Antibody Fv variants against an SLH domain-containing protein

The target is an SLH domain-containing protein from Eubacteriales: MTRGMVVTVIARLAGENTDGGANWYDKGCAWAVANGVSDGTDPNGSITREQLAAMLYRYCGSPAASGGLSTYADAASVSAFASDAMQWCVNNGIINGMDGLLNPQGQATRAQVSAMFARYIRMAAAK

The starting Fv, numbered sequentially along each chain: VH: EVQLVQSGAEVKKPGASVKVSCKASGYTFKYYYMHWVRQAPGQGLEWIGYIFPALGKTTYRRKFQGRVTMTADTSTSTVYMELSSLRSEDTAVYYCAREDDTSDSGGLILYWGQGTLVTVSS VL: DVQVTQSPSSLSASVGDRVTITCRSSQSLSDGSPNNYLSWYLHKPGKAPQLLIYENSKRASGVPDRFSGSGSGTDFTLTISSLQPEDFATYYCQQYGNSFLTFGQGTKVEIK

All structures and binding changes here are computed predictions, not laboratory observations.

What happens to predicted affinity when VL Y37H and VL S99G are introduced? It holds about steady, so the starting design remains the baseline. VL His37 keeps the tyrosine's hydrogen bond to target Gln112 and adds packing there and on Thr109, while VL Asp31 also bonds to Gln112. VL Gly99 loses most of the serine's contact with target Arg110, so gains and losses may cancel.

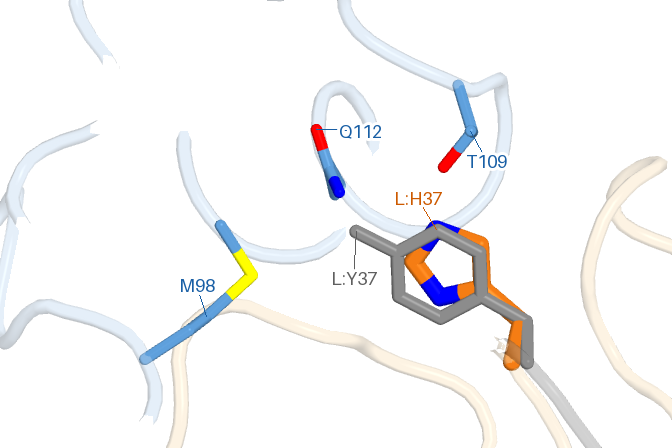
VL Y37H is shown with target Met98, Thr109 and Gln112, the old side chain in gray, the new in orange and the target's residues in blue. Each close-up shows one of several predicted models, with close polar atoms joined by dashes; the text goes by what most predictions agree on, which may be fewer bonds.

If VH K57E and VL N35V were made, would modelled binding suffer? No, it would improve, and this design becomes the baseline. VL Val35 rests against target Met98, which the asparagine only grazed. VH Glu57 just reaches target Arg12, whereas the lysine had no stable partner. Both the hydrophobic contact and the better charge match could help.

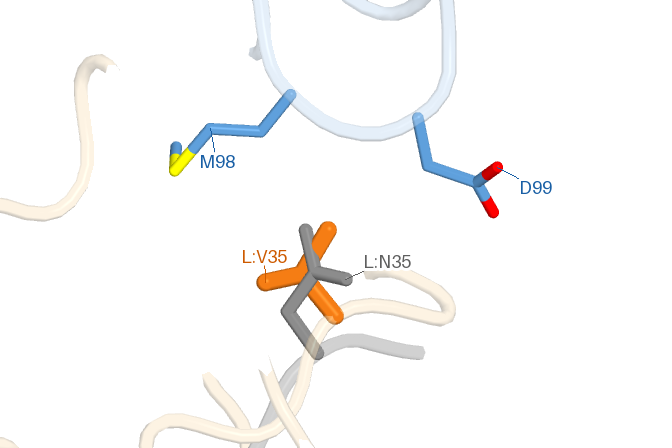
VL N35V is shown with target Met98 and Asp99.

Might VH Y32H with VH D104F make a weaker binder? Yes, a far weaker one is predicted. In the baseline, VH Tyr32 lies against target Arg122, while VH Asp104 in CDR-H3 forms salt bridges with target Arg49 and Arg119 and hydrogen bonds to the backbone of Asn96 and Gly97. A phenyl ring cannot supply those polar interactions, though this design cannot be placed reliably on the target, so its contacts are unknown.

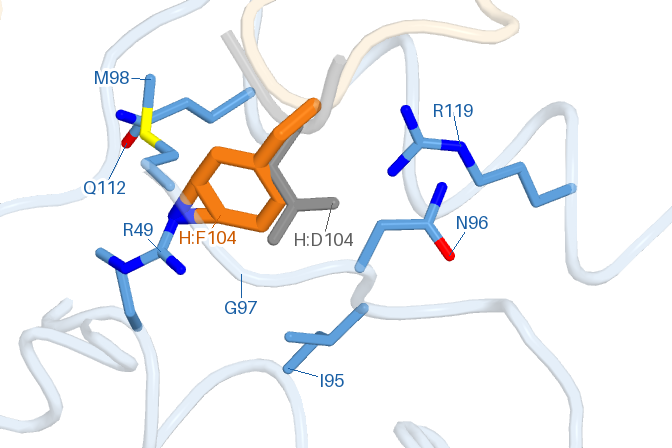
VH D104F is shown with target Arg49, Asn96, Gly97 and Arg119.

Are VH D104S and VL V35H expected to increase affinity? No, a decrease is expected, and the binding geometry is uncertain. Serine can hydrogen-bond but lacks the charge that pairs with the target's arginines, and histidine may suit target Met98 less well than valine does.

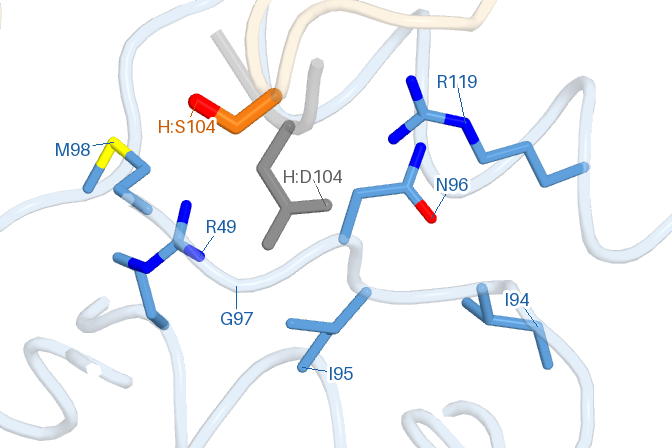
VH D104S is shown with target Arg49, Ile94 through Met98, and Arg119.

Would ordering VH Y31W with VH D104R give us a better binder? No, a far worse one by prediction, with no dependable pose. VH Tyr31 in CDR-H1 normally sits against target Ile121, Arg122 and Ala125, where tryptophan may fit differently. VH Arg104 would bring a positive charge toward target Arg49 and Arg119, probably turning attraction into repulsion.

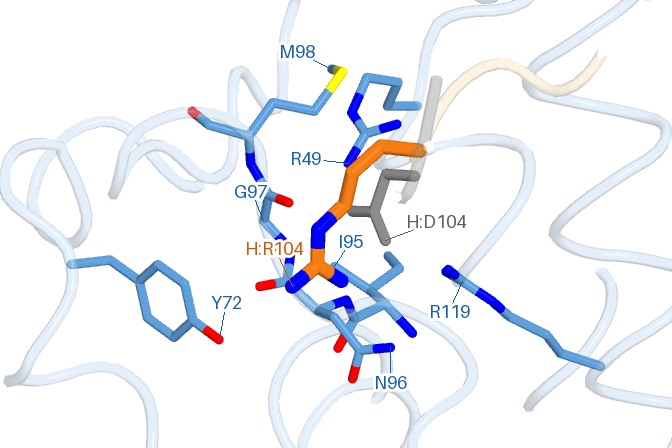
VH D104R, laid onto the baseline's pose, is shown with target Arg49, Tyr72, Met98 and Arg119.

What happens to computed affinity with VH D104I and VL F100Y? It falls sharply, and the complex is unresolved. VL Phe100 has no lasting target contact in the baseline, so suspicion falls on isoleucine, a nonpolar side chain replacing the aspartate between the target's arginines.

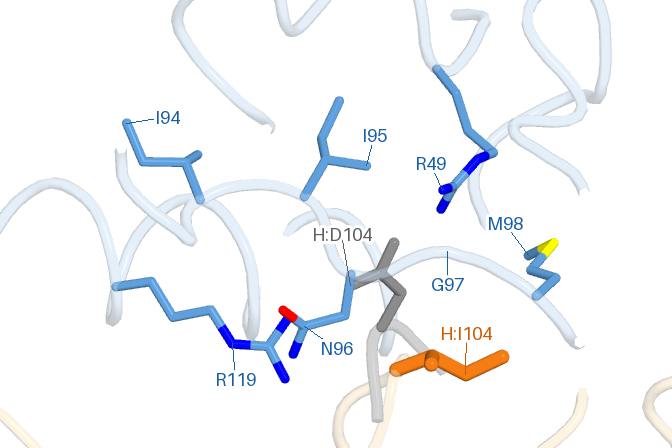
VH D104I is shown with target Arg49, Asn96, Gly97 and Arg119.

If VH Y31R accompanied VH D104I instead, would binding suffer? Yes, it is predicted to suffer badly. The aspartate's salt bridges are again unavailable, and a positive side chain replaces the ring beside target Arg122. Either could hurt, and there is no trustworthy structure to consult.

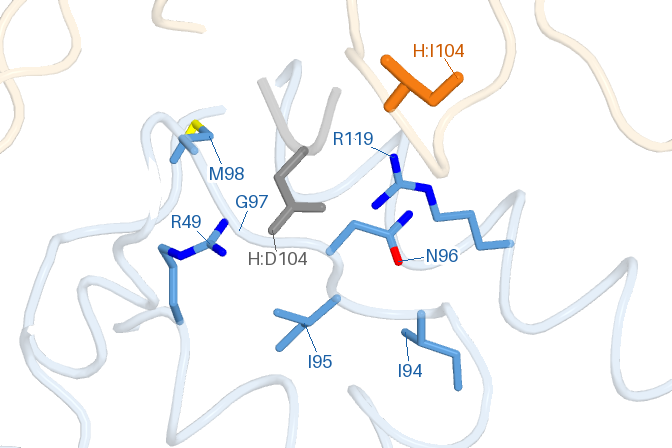
VH D104I, overlaid on the baseline's pose, is shown with target Arg49, Ile94 through Met98, and Arg119.

Does VH D104E alone weaken the binder? It is predicted to be stronger, in fact, and joins the baseline. Glutamate preserves the aspartate's salt bridges and hydrogen bonds, and its extra length may let nearby loops settle differently. VH Gly106 gains a backbone hydrogen bond with target Ala111, and VL Asp31 trades its bond to target Asn103 for one to Gln112 and contact with Met98. Meanwhile, VH Tyr50 lets go of target Ser114, and VH Leu55 of target Ile121.

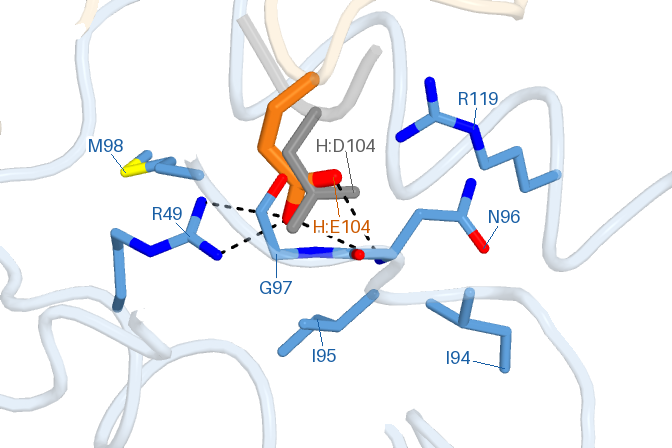
VH D104E is shown with target Arg49, Asn96, Gly97 and Arg119.

Should we expect VH A54I and VL V35N to raise affinity? No, a drop is expected. VH Ile54 reaches target Ile121, where alanine made no steady contact. VL Asn35 keeps target Met98 but loses the valine's contact with Asp99. Although VL Tyr37 gains target Met98, VL Asp31, Ser33 and Pro34 lose contacts with target Gln112, Met98 and Leu101, respectively. A loosened CDR-L1 may outweigh the new packing.

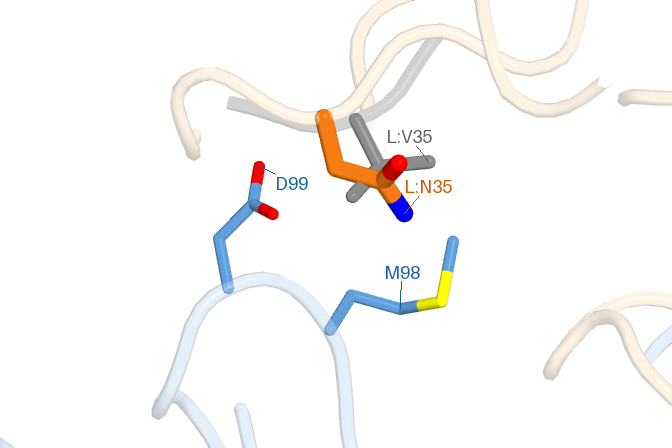
VL V35N is shown with target Met98 and Asp99.

Would a design with VH E104Q and VH S105I be a better binder? No, it is modelled as much worse, with no clear placement. Glutamine has nearly glutamate's shape but no charge for the target's arginines. Isoleucine may also crowd the spot where VH Ser105 skims target Ala111, Gln112 and Ala115.

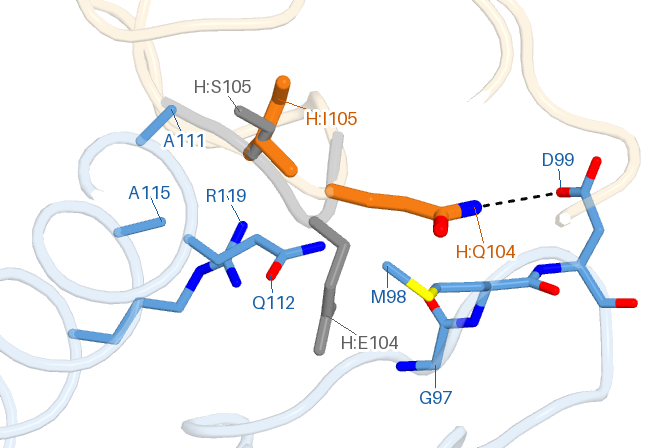
VH E104Q and VH S105I are shown with target Met98, Ala111, Gln112, Ala115 and Arg119.

How does predicted affinity respond to VH F52A and VH D101N? It falls steeply, leaving the pose in doubt. Alanine removes the CDR-H2 ring that lies against target Ala118 and Ile121, and asparagine removes the CDR-H3 charge paired with target Arg122. Either loss could account for the result.

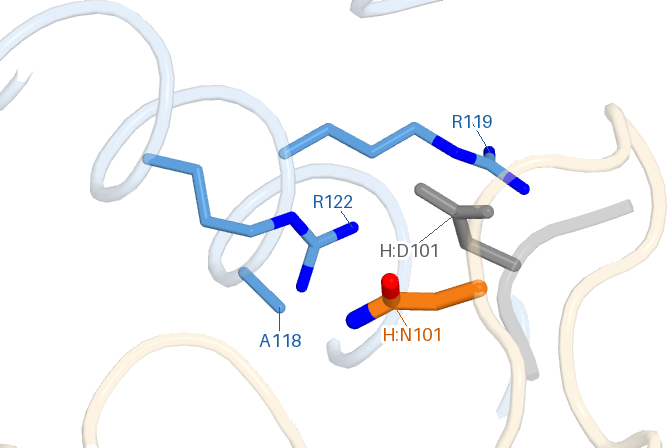
VH D101N, laid onto the baseline's pose, is shown with target Ala118, Arg119 and Arg122.

If VL N98V were made, would modelled binding suffer? No, it would stay about level, and the change is not kept. Asparagine and valine alike only brush target Ala111, so this CDR-L3 position seems to contribute little with either.

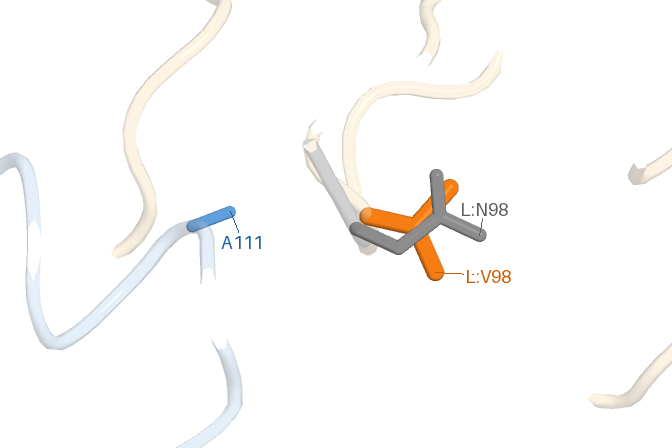
VL N98V is shown with target Ala111.

Could VH S105V with VL N98W make a weaker binder? Yes, much weaker in the prediction. Both original residues sit lightly against target Ala111, with VH Ser105 also near Gln112 and Ala115. A branched valine or a large tryptophan may not fit beside this helix, although no reliable pose confirms a clash.

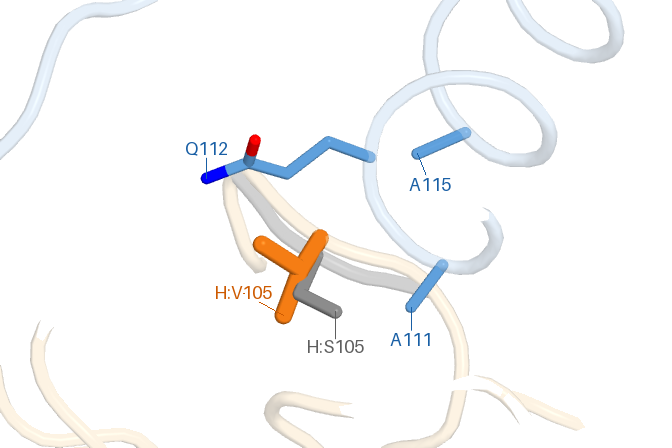
VH S105V is shown with target Ala111, Gln112 and Ala115.

Are VH A54I and VH E104D expected to increase affinity? Yes, a large increase is expected, and both enter the baseline. The pose shifts. VH Ile54 now nestles against target Val9 and Arg12, which alanine did not hold, and its backbone hydrogen-bonds to Arg12. VH Asp104 retains the glutamate's polar network. VH Tyr31 leaves target Arg122 and Ala125 for Leu13 and a backbone hydrogen bond to Ser114, while VH Thr28 meets target Ile121.

This design differs from the earlier VH Asp104 baseline only by VH A54I, so isoleucine helps in that setting, plausibly by engaging a hydrophobic patch. Its poorer showing alongside VH Glu104 and VL Asn35 suggests that the benefit depends on the other loops.

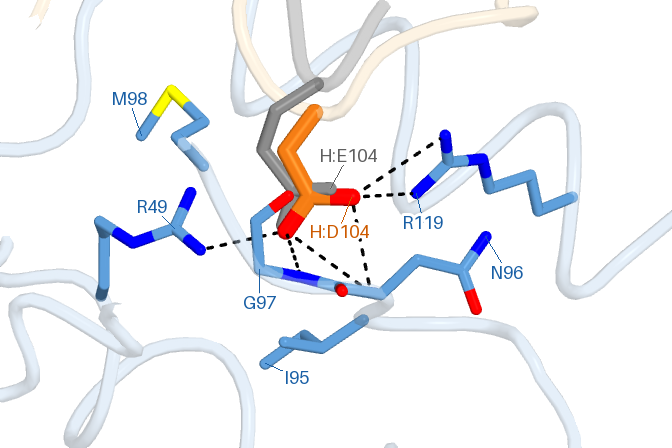
VH E104D is shown with target Arg49, Ile95 through Met98, and Arg119.

Would ordering VH Y31R give us a better binder than we have now? No, a far worse one is predicted, and its placement is uncertain. The tyrosine lies among target Leu13, Ala118 and Ile121, a nonpolar surface that probably accommodates a ring much better than a charge.

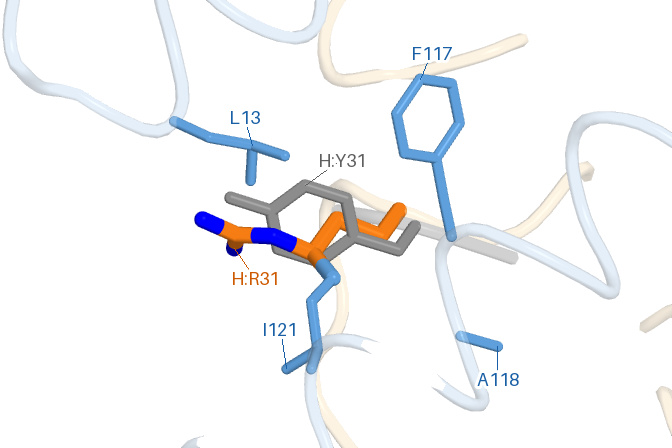
VH Y31R is shown with target Leu13, Phe117, Ala118 and Ile121.

The best design overall carries VH A54I, VH K57E and VL N35V, and is predicted to bind far better than the start, with a confidently modelled interface: VH: EVQLVQSGAEVKKPGASVKVSCKASGYTFKYYYMHWVRQAPGQGLEWIGYIFPILGETTYRRKFQGRVTMTADTSTSTVYMELSSLRSEDTAVYYCAREDDTSDSGGLILYWGQGTLVTVSS VL: DVQVTQSPSSLSASVGDRVTITCRSSQSLSDGSPVNYLSWYLHKPGKAPQLLIYENSKRASGVPDRFSGSGSGTDFTLTISSLQPEDFATYYCQQYGNSFLTFGQGTKVEIK

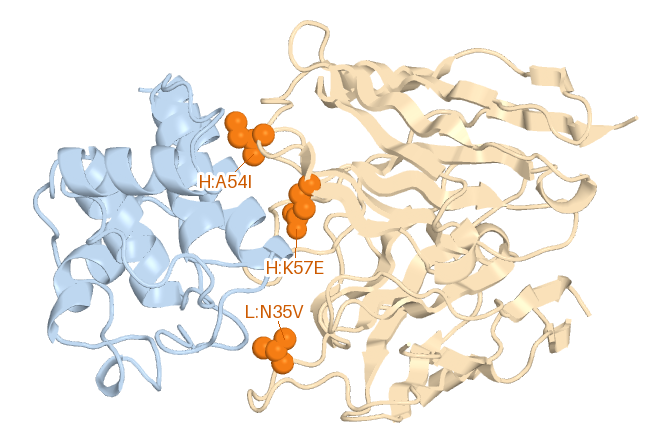
The final complex is shown with the target in pale blue, the binder in pale orange and the side chains that differ from the start as orange spheres.

What, then, does this target want? The predictions favor an acid at VH 104, facing target Arg49, Arg119 and the backbone of Asn96 and Gly97. Aspartate and glutamate both serve, and every design without one fares worse, though each also carries another change. The best design also pairs VH Asp101 with target Arg122 and VH Glu99 with target Arg110.

Around these charges, the predictions favor hydrophobic packing: VH Tyr31 on target Leu13, Ala118 and Ile121, VH Ile54 on target Val9, and, on less direct evidence, VH Phe52 on target Met1 and VL Val35 on target Met98. They argue against arginine at VH 31 and against removing the acid at VH 104. More tentatively, they discourage neutralizing VH Asp101 or placing a branched side chain at VH 105, beside the target's helix.